# Covering a Greasy Patch with Charged Edges: A Minibinder for a Putative NTP Pyrophosphohydrolase

The surface covered here is a patch where a helix, the ends of several strands and the loops beside them come together. Oily and aromatic side chains make up much of it, with charged and polar groups in between. It belongs to a putative NTP pyrophosphohydrolase from Rhodobacterales, and the sequence used may be only one domain of the protein. The binder is a 76-residue bundle of short helices.

All structures and binding verdicts below come from computation; nothing was measured at the bench.

Target sequence: MLKRYGTPPKRGITYTRRPGAYVILPIEDGILLTYQDGDEREFQLPGGGVDAGEHPIPALHREVIEETGWIISAPRRLGAYKRFVFMPEYDLWAEKICTIYVARPCYRLCDPLEKDHSDHILSIPLAFEVMPNEADREYIRAYFDL

Starting binder sequence: MDPREEVMKRLRNYLKKIGVSPKAIEKVENNLEEALEKFSEDQLVALLRSPDDDLFEALAEFAKENGIAEKFKKES

Modelled complex:
């Protein structure tokens, strides 16, 4: 059973399973992240939802290009966790299954293609301080042996 | 053969191999072309000696060695 982060599921609500793939991108002595300057205004692991019928690895490559402009290689699965959230943009109660990978940034091809995203290379201590997602911070702590 | 065209073909094929969709490849094709314009014919021929799996890393290394690599920005 996957570890749950955040609030427990509400009674009487049917949650739709939404798989997602996200990636830790070590580069030099830091980490490559995306910053979303939209409604959330936060630093995040690059990644996103895996569409029906889509394999997680192709989805990961697509999302990393869109959110950071980078080509990556050698993705390796670290684990997964779940969160129960309301997604207002879809009017949807979701059980988000977040699979976490690690991969190697190879080449910065372009600026992010996704609106309101920018790519950033942060020191590990700074990344840990500014990322709001507890589960992602725990994966970063474990990978970098903090 | 045109080494620039051959490098482009191999970069596109690698992106397909790792699962990047044709639409995503199309969106970045001009960026790939612009990157390769900064390389001499001799450098492009040297890139063709790299295995496909290493080609983007070789591209980055050649750019760095020839003073055309992008600088990383660290934020503390």
């Amino acid at each position: 059973m996957l570890k749950r982060y955040g609030t427990p599921p509400k009674r009487g609500i049917t949650y739709t399973r939404r798989p997602g793939a996200y990636v830790i991108l070590p580069i030099e002595d830091g980490i490559l992240l995306t910053y979303q300057d939209g409604d959330e205004r936060e630093f995040q692991l690059p990644g996103g939802g895996v569409d029906a019928g889509e394999h997680p690895i192709p989805a990961l490559h697509r999302e990393v290009i869109e959110e950071t402009g980078w080509i990556i290689s050698a993705p390796r699965r670290l684990g997964a966790y779940k969160r129960f959230v309301f997604m207002p943009e879809y009017d949807l109660w979701a059980e988000k299954i977040c699979t976490i990978y690690v991969a190697r940034p190879c080449y910065r091809l372009c600026d992010p293609l996704e609106k309101d995203h920018s790519d950033h290379i942060l020191s590990i201590p700074l990344a840990f301080e500014v990322m709001p997602n507890e589960a992602d911070r725990e994966y970063i702590r474990a990978y970098f042996d903090l | 053969m045109d080494p620039r065209e051959e490098v482009m073909k191999r970069l596109r094929n690698y992106l397909k191999k790792i699962g990047v969709s044709p639409k995503a490849i199309e969106k970045v094709e001009n960026n790939l072309e612009e990157a390769l314009e900064k390389f001499s014919e001799d450098q492009l021929v040297a890139l063709l000696r790299s295995p496909d799996d290493d080609l983007f890393e070789a591209l980055a290394e050649f750019a760095k060695e020839n003073g055309i690599a992008e600088k990383f920005k660290k934020e503390s």

In the starting model, helix 2 of the binder set Val28 and Leu32 on the target's Leu109, with Val28 also reaching Cys110 and Leu113. Helix 1 placed Ile18 against His61. On helix 4, Phe56 covered Ile71 and Tyr107, Leu59 also met Tyr107, and Glu57 formed a salt bridge with Arg104. Further along, Phe72 lay on Trp70 and Glu75 reached His120.

Each round below tried one or two edits on the incumbent, the best design so far.

## Round 1: Val20Tyr/Phe72Leu

This pair put a large aromatic in the loop after helix 1 and took one away from helix 4. It was far inferior to the starting design by the score, so the start remained the incumbent. Val20 had made only slight contact with the target's Ile65, while Phe72 had rested on Trp70. With both edits in place, the model no longer settled on a trustworthy arrangement of the two proteins. Tyr is much bulkier than Val, which may have been a problem in the loop, but this round cannot separate the two changes.

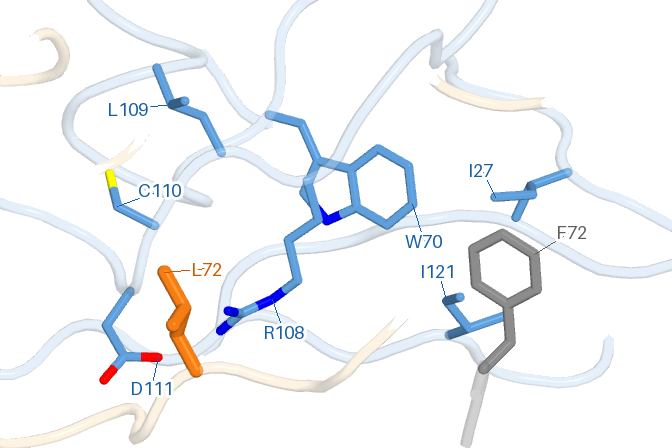
Phe72Leu laid onto the earlier design's pose, with the old side chain in gray, the new one in orange and target residues including Trp70, Leu109 and Ile121 in blue. Throughout, dashed lines are the polar contacts of just the one model drawn; the text follows the consensus of the predictions, so the two can differ.

## Round 2: Val20Arg

Here the same loop position received a long, positively charged side chain, with Phe72 left alone. The modelled interface deteriorated badly, and the start stayed in place. Once again no reliable docked arrangement emerged, so there are no new contacts to read. Since this was a single edit, changing position 20 was enough by itself to upset the prediction. Tyr and Arg differ in charge but are both much larger than Val, so size is the likelier shared problem.

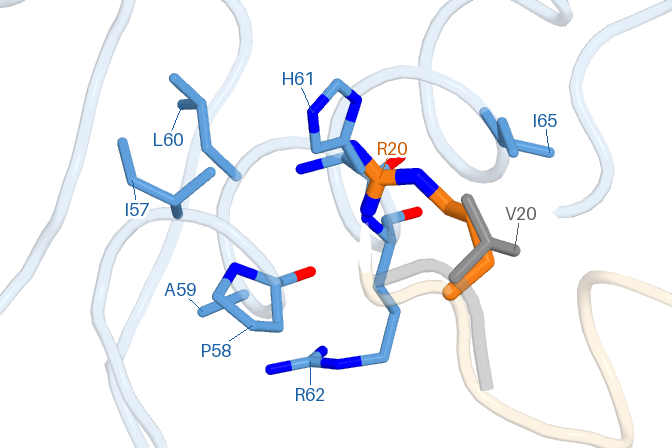
Val20Arg laid onto the earlier design's pose, near the target's Pro58, His61, Arg62 and Ile65.

## Round 3: Ala24Lys/Lys71His

One edit added a positive charge to helix 2, and the other replaced a Lys on helix 4 with His. Together they were predicted to boost binding, and the pair became the new incumbent. Ala24 had made no lasting contact with the target. Lys24 lay against Glu66 and Leu113 and formed salt bridges with Glu66 and Glu114. Position 71 touched nothing before or after.

The binder also shifted: Ile18 gained contact with Pro58 and a hydrogen bond from its backbone to Arg62, and Asn31 hydrogen-bonded to the backbone of Leu109. Opposite charges meeting at Lys24 are a plausible reason for the gain, though the edits were not tested apart.

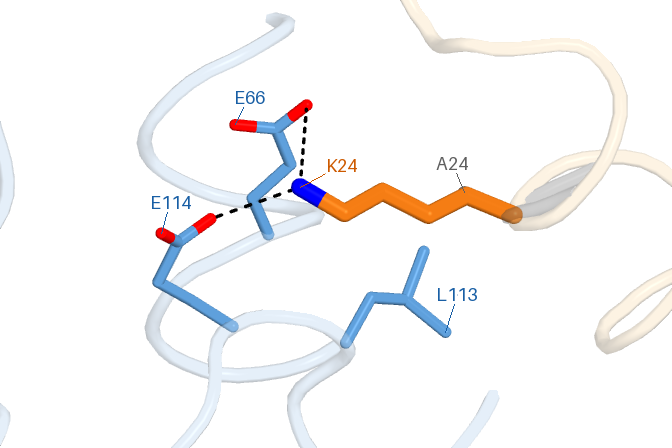
Ala24Lys, with the old binder laid onto the new pose, beside the target's Glu66, Leu113 and Glu114.

## Round 4: Phe72Tyr

This edit added a hydroxyl to the aromatic ring near the end of helix 4. The score barely moved, and the incumbent was kept. In the shifted pose, Phe72 had touched Ile27, Trp70, Pro105 and Cys106; Tyr72 kept Trp70 and picked up Ile121. Small trades followed elsewhere, such as Asn31 moving from Leu109 to Cys110. Tyr is still a large aromatic, which may be why the change cost so little.

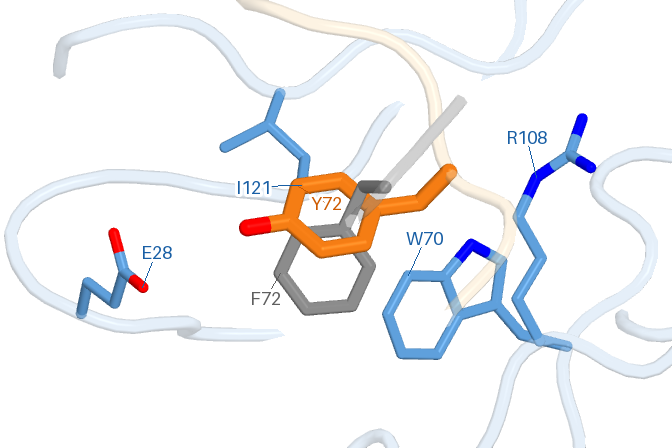
Phe72Tyr, with the old binder laid onto the new pose, near the target's Trp70, Arg108 and Ile121.

## Round 5: Leu59Phe

A larger, aromatic side chain took the place of Leu in the middle of helix 4. The modelled interface improved, and Phe59 was carried forward. In the incumbent, Leu59 had no steady partner on the target, whereas Phe59 lay against Ile71. Nearby, Ala60 also met Ile71, Ala63 met Tyr107, and Lys64 hydrogen-bonded to the backbone of Pro105. The price was Lys74's contact with Asp119, including a hydrogen bond to its backbone. The bigger oily surface of Phe probably suits Ile71.

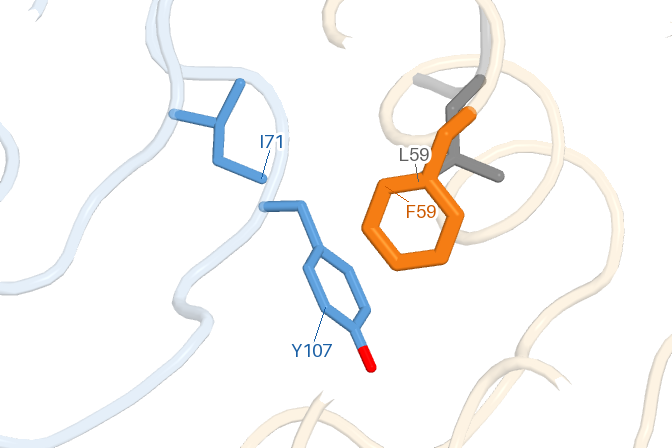
Leu59Phe beside the target's Ile71 and Tyr107.

## Round 6: Val28Ile

This edit lengthened an oily side chain on helix 2 by one carbon. It was superior by the score and became the incumbent. The contacts do not explain why: Val28 had touched Leu109, Cys110 and Leu113, while Ile28 kept only the last two, and neighboring Lys27 lost its contact with Leu113. What can be said is that the position stayed oily, as its surroundings on the target are.

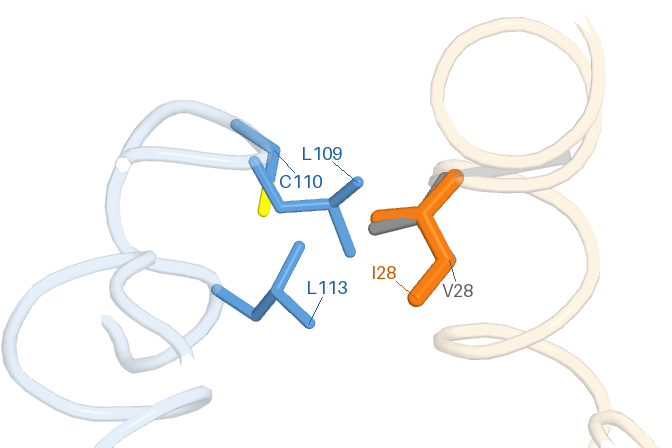
Val28Ile beside the target's Leu109, Cys110 and Leu113.

## Round 7: Ile68Leu

Near the end of helix 4, one oily side chain was swapped for another of the same size. Predicted binding was essentially unchanged, so Ile68 stayed. Neither residue had a steady contact with the target. An edit this mild, away from the interface, would be expected to matter little.

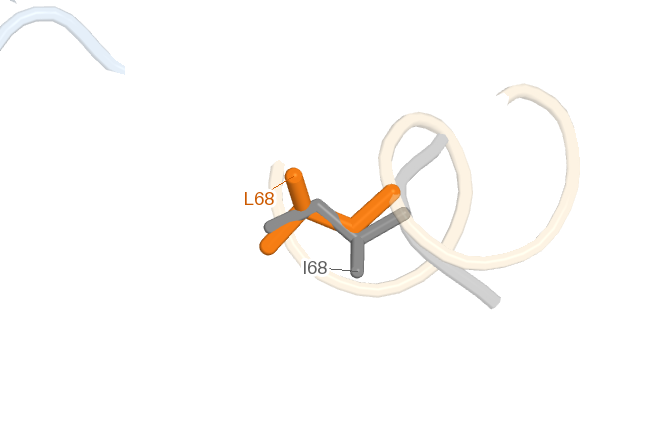
Ile68Leu, with no target residue close enough to be drawn.

## Round 8: Glu57Phe/Ser76Asn

The first edit turned a charged residue on helix 4 into an aromatic one; the second changed the binder's last residue. The pair was predicted to diminish binding, and the incumbent held. Glu57 had hydrogen-bonded to His61 and to the backbone of Ala74, and also lay against His61 and Ser73. Phe57 kept His61 and gained Ile71 but had no hydrogen bonds.

The pose moved too, costing Phe56 its contact with His61, Phe59 its contact with Ile71, and Glu61 its hydrogen bond to Ser73. Residue 76 touched nothing either way. Losing a polar, charged side chain may have hurt, though two edits were in play.

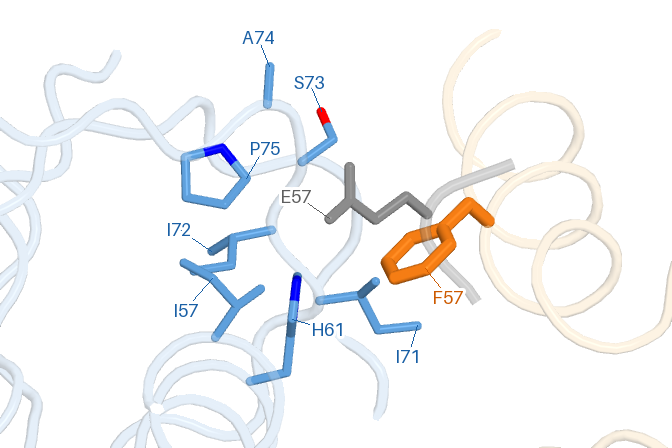
Glu57Phe beside the target's His61, Ile71, Ser73 and Ala74.

## Round 9: Tyr14Phe/Lys73Pro

This round removed a hydroxyl from helix 1 and put a Pro near the end of helix 4. By the score, the result was level with the incumbent, which was retained. Tyr14 had only brushed His61, and Phe14 did not keep even that. Position 73 had no steady target contact with either residue. With so little interface at stake, a flat result is unsurprising.

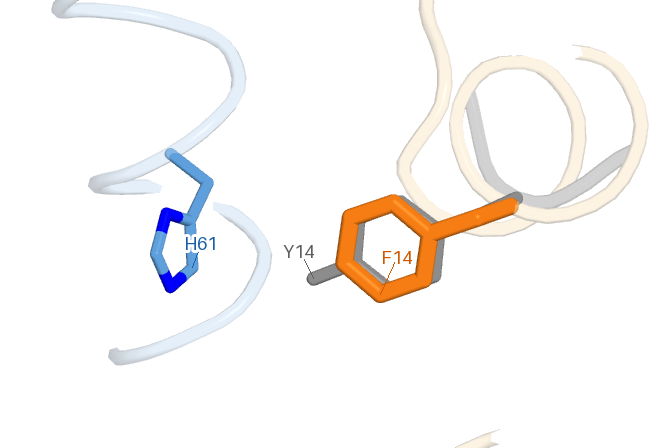
Tyr14Phe beside the target's His61.

## Round 10: Ile18Val/Glu57Phe

Here a slightly smaller oily residue on helix 1 was combined with Phe at position 57. The modelled interface deteriorated sharply, and neither edit was kept. Ile18 had covered Pro58, His61 and Arg62, with a backbone hydrogen bond to Arg62; Val18 kept only His61. Phe57 this time lay on Ser73 and Arg104, again without Glu57's hydrogen bonds.

The pose shifted, and Ile28 lost Leu113 while Phe56 lost His61. The loss of polar contacts at position 57 may have contributed, but the pair leaves the blame undivided.

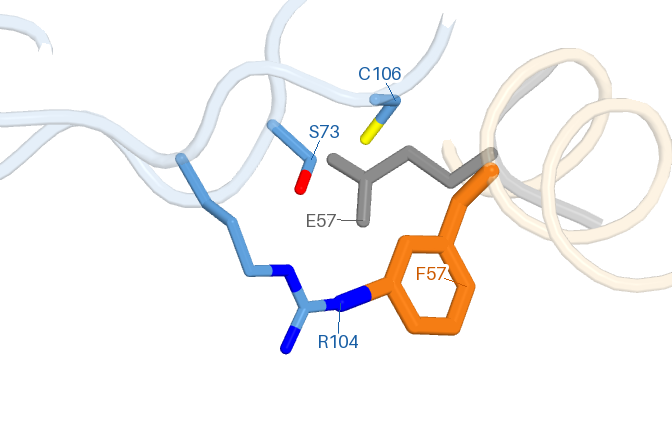
Glu57Phe, with the old binder laid onto the new pose, beside the target's Ser73, Arg104 and Cys106.

## Round 11: Lys24Arg/Ala35Lys

Both edits fell on helix 2: one exchanged positive residues, and the other replaced a small side chain with a long charged one. The pair was far inferior by the score, leaving the incumbent untouched. Arg24 reproduced every contact of Lys24, including the salt bridges with Glu66 and Glu114. Ala35 had sat against Tyr107, but Lys35 made only passing contact with Tyr107, Arg108 and Leu109.

Asn31 also lost its packing on Leu109, and Glu57 its hydrogen bond to His61. Extra bulk at position 35 may be the trouble, though Arg24 was not tested alone.

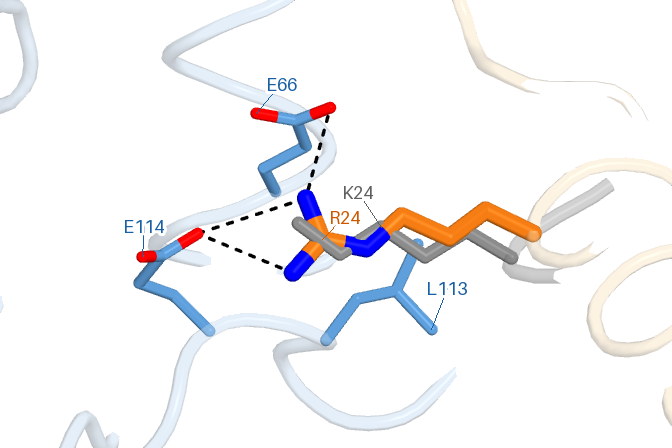
Lys24Arg beside the target's Glu66, Leu113 and Glu114.

## Round 12: Ser76Asn

The edit to the last residue returned, now on its own. Predicted binding held steady, and Ser76 was kept. Neither side chain had a steady contact with the target. Both are small to medium, polar and uncharged, so little change would be expected.

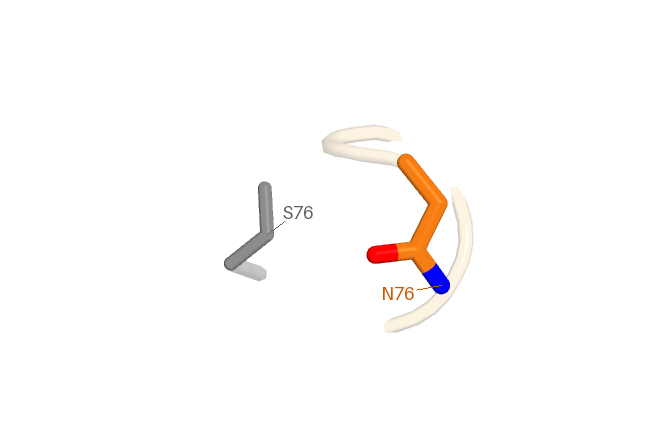
Ser76Asn, with the old binder laid onto the new pose and no target residue close enough to be drawn.

## Round 13: Glu57Phe

This was the helix 4 edit alone. It was predicted to diminish binding, so Glu57 stayed. As in round 8, Phe57 met His61 and Ile71 while the hydrogen bonds to His61 and the backbone of Ala74 disappeared. The pose shifted, and Val20 lost Arg62, Phe56 lost His61 and Ala60 lost Cys106. New contacts from Lys27 to Leu113 and Ile28 to Leu109 did not make up the difference. Phe cannot replace the charge or hydrogen bonding of Glu, which is the likeliest reason.

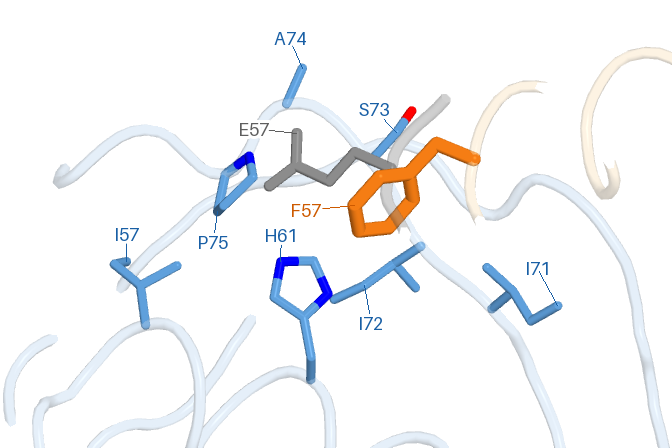
Glu57Phe as a single edit beside the target's His61, Ile71, Ser73 and Ala74.

## Round 14: Ile18Val

The helix 1 edit was also tried alone. It scored about the same as the incumbent, which was kept. Val18 held on to Pro58 and the backbone hydrogen bond to Arg62 but gave up its packing on His61 and Arg62. Val is only slightly smaller than Ile and just as oily, which may explain the tolerance.

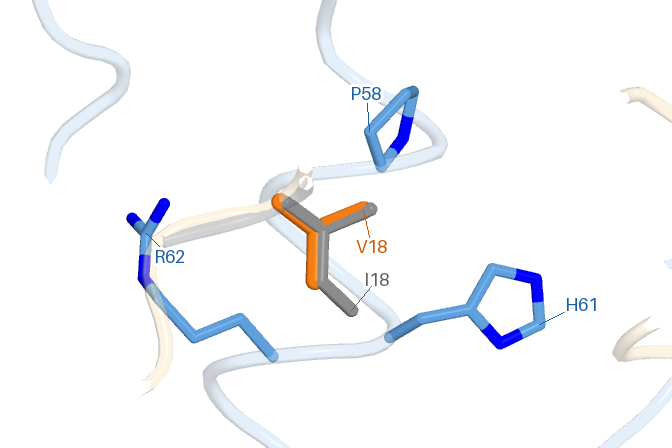
Ile18Val beside the target's Pro58, His61 and Arg62.

## Round 15: Ala35Val/Ala69Thr

Two small Ala residues, on helices 2 and 4, each became somewhat larger. The modelled interface was much worse, and the edits were dropped. Val35 only grazed Tyr107, where Ala35 had packed properly, and Thr69 made slight contact with the same residue. The pose shifted; Glu57 exchanged its hydrogen bond to His61 for a salt bridge with Arg104, and Asn31 lost Leu109. As with Lys35, added size beside Tyr107 is a possible cause, but the edits came as a pair.

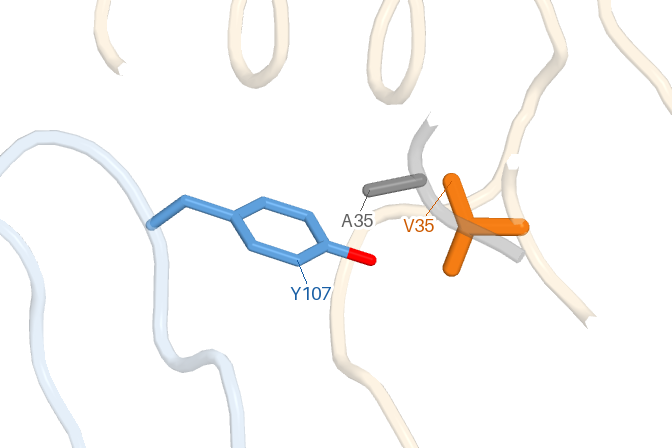
Ala35Val beside the target's Tyr107.

## Round 16: Ile18Glu/Ala63Trp

This pair placed a negative charge on helix 1 and a very large aromatic on helix 4. It was far inferior by the score, and the incumbent stood. Ile18 had covered Pro58, His61 and Arg62, and Ala63 had rested on Tyr107. With both replaced, the model found no dependable way to dock the binder. Each edit is a drastic change of size or charge at a contact position, so either could be responsible.

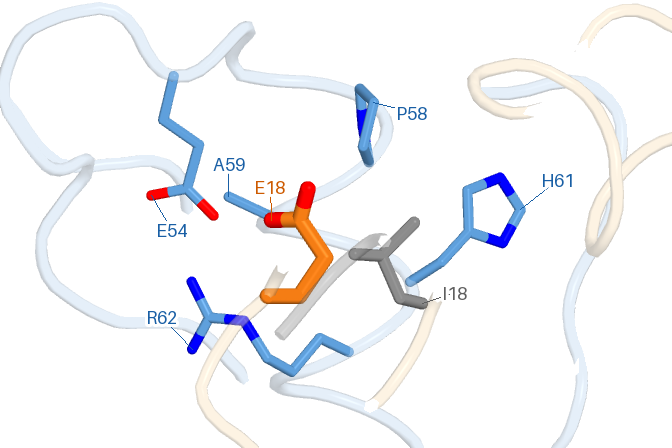
Ile18Glu beside the target's Glu54, Pro58, His61 and Arg62.

## The final design

The best design overall was the one reached in round 6, carrying Ala24Lys/Val28Ile/Leu59Phe/Lys71His. It was far superior to the start by the score, with a confidently predicted interface.

Final binder sequence: MDPREEVMKRLRNYLKKIGVSPKKIEKIENNLEEALEKFSEDQLVALLRSPDDDLFEAFAEFAKENGIAEHFKKES

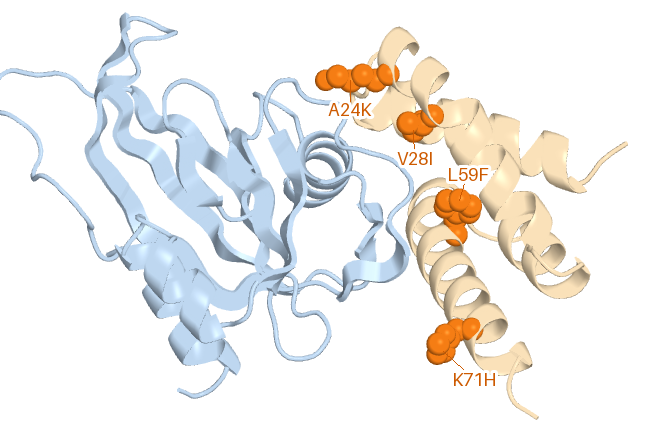
The whole final complex, with the target in pale blue, the binder in pale orange and the side chains that differ from the start as orange spheres.

## What this target wants from a binder

The predictions favor oily side chains over the target's oily patches. On helix 1, position 18 accepts Ile or Val against Pro58; Glu failed there, though only alongside another edit. On helix 2, Ile28 is preferred to Val28 near Cys110 and Leu113, while Leu32 and Asn31, both untested, hold Leu109. On helix 4, Phe59 is favored over Leu against Ile71, and Phe56, also untested, covers His61, Ile65 and Ile71.

Charge belongs in particular places. A positive residue at position 24 can pair with Glu66 and Glu114, although Lys24 arrived together with His71. Glu57 should stay polar, since Phe scored worse there alone and in both pairs. Glu61, never varied, bonds with Ser73 and Arg104.

Bulk is the main thing to avoid at tight positions. Val20 tolerated neither Tyr nor Arg, and Arg failed there by itself. Ala35 and Ala63, both against Tyr107, are best left small, with the caution that their larger replacements were only tried in pairs. Edits at positions 68 and 76, which lie off the interface, changed little and offer little to gain.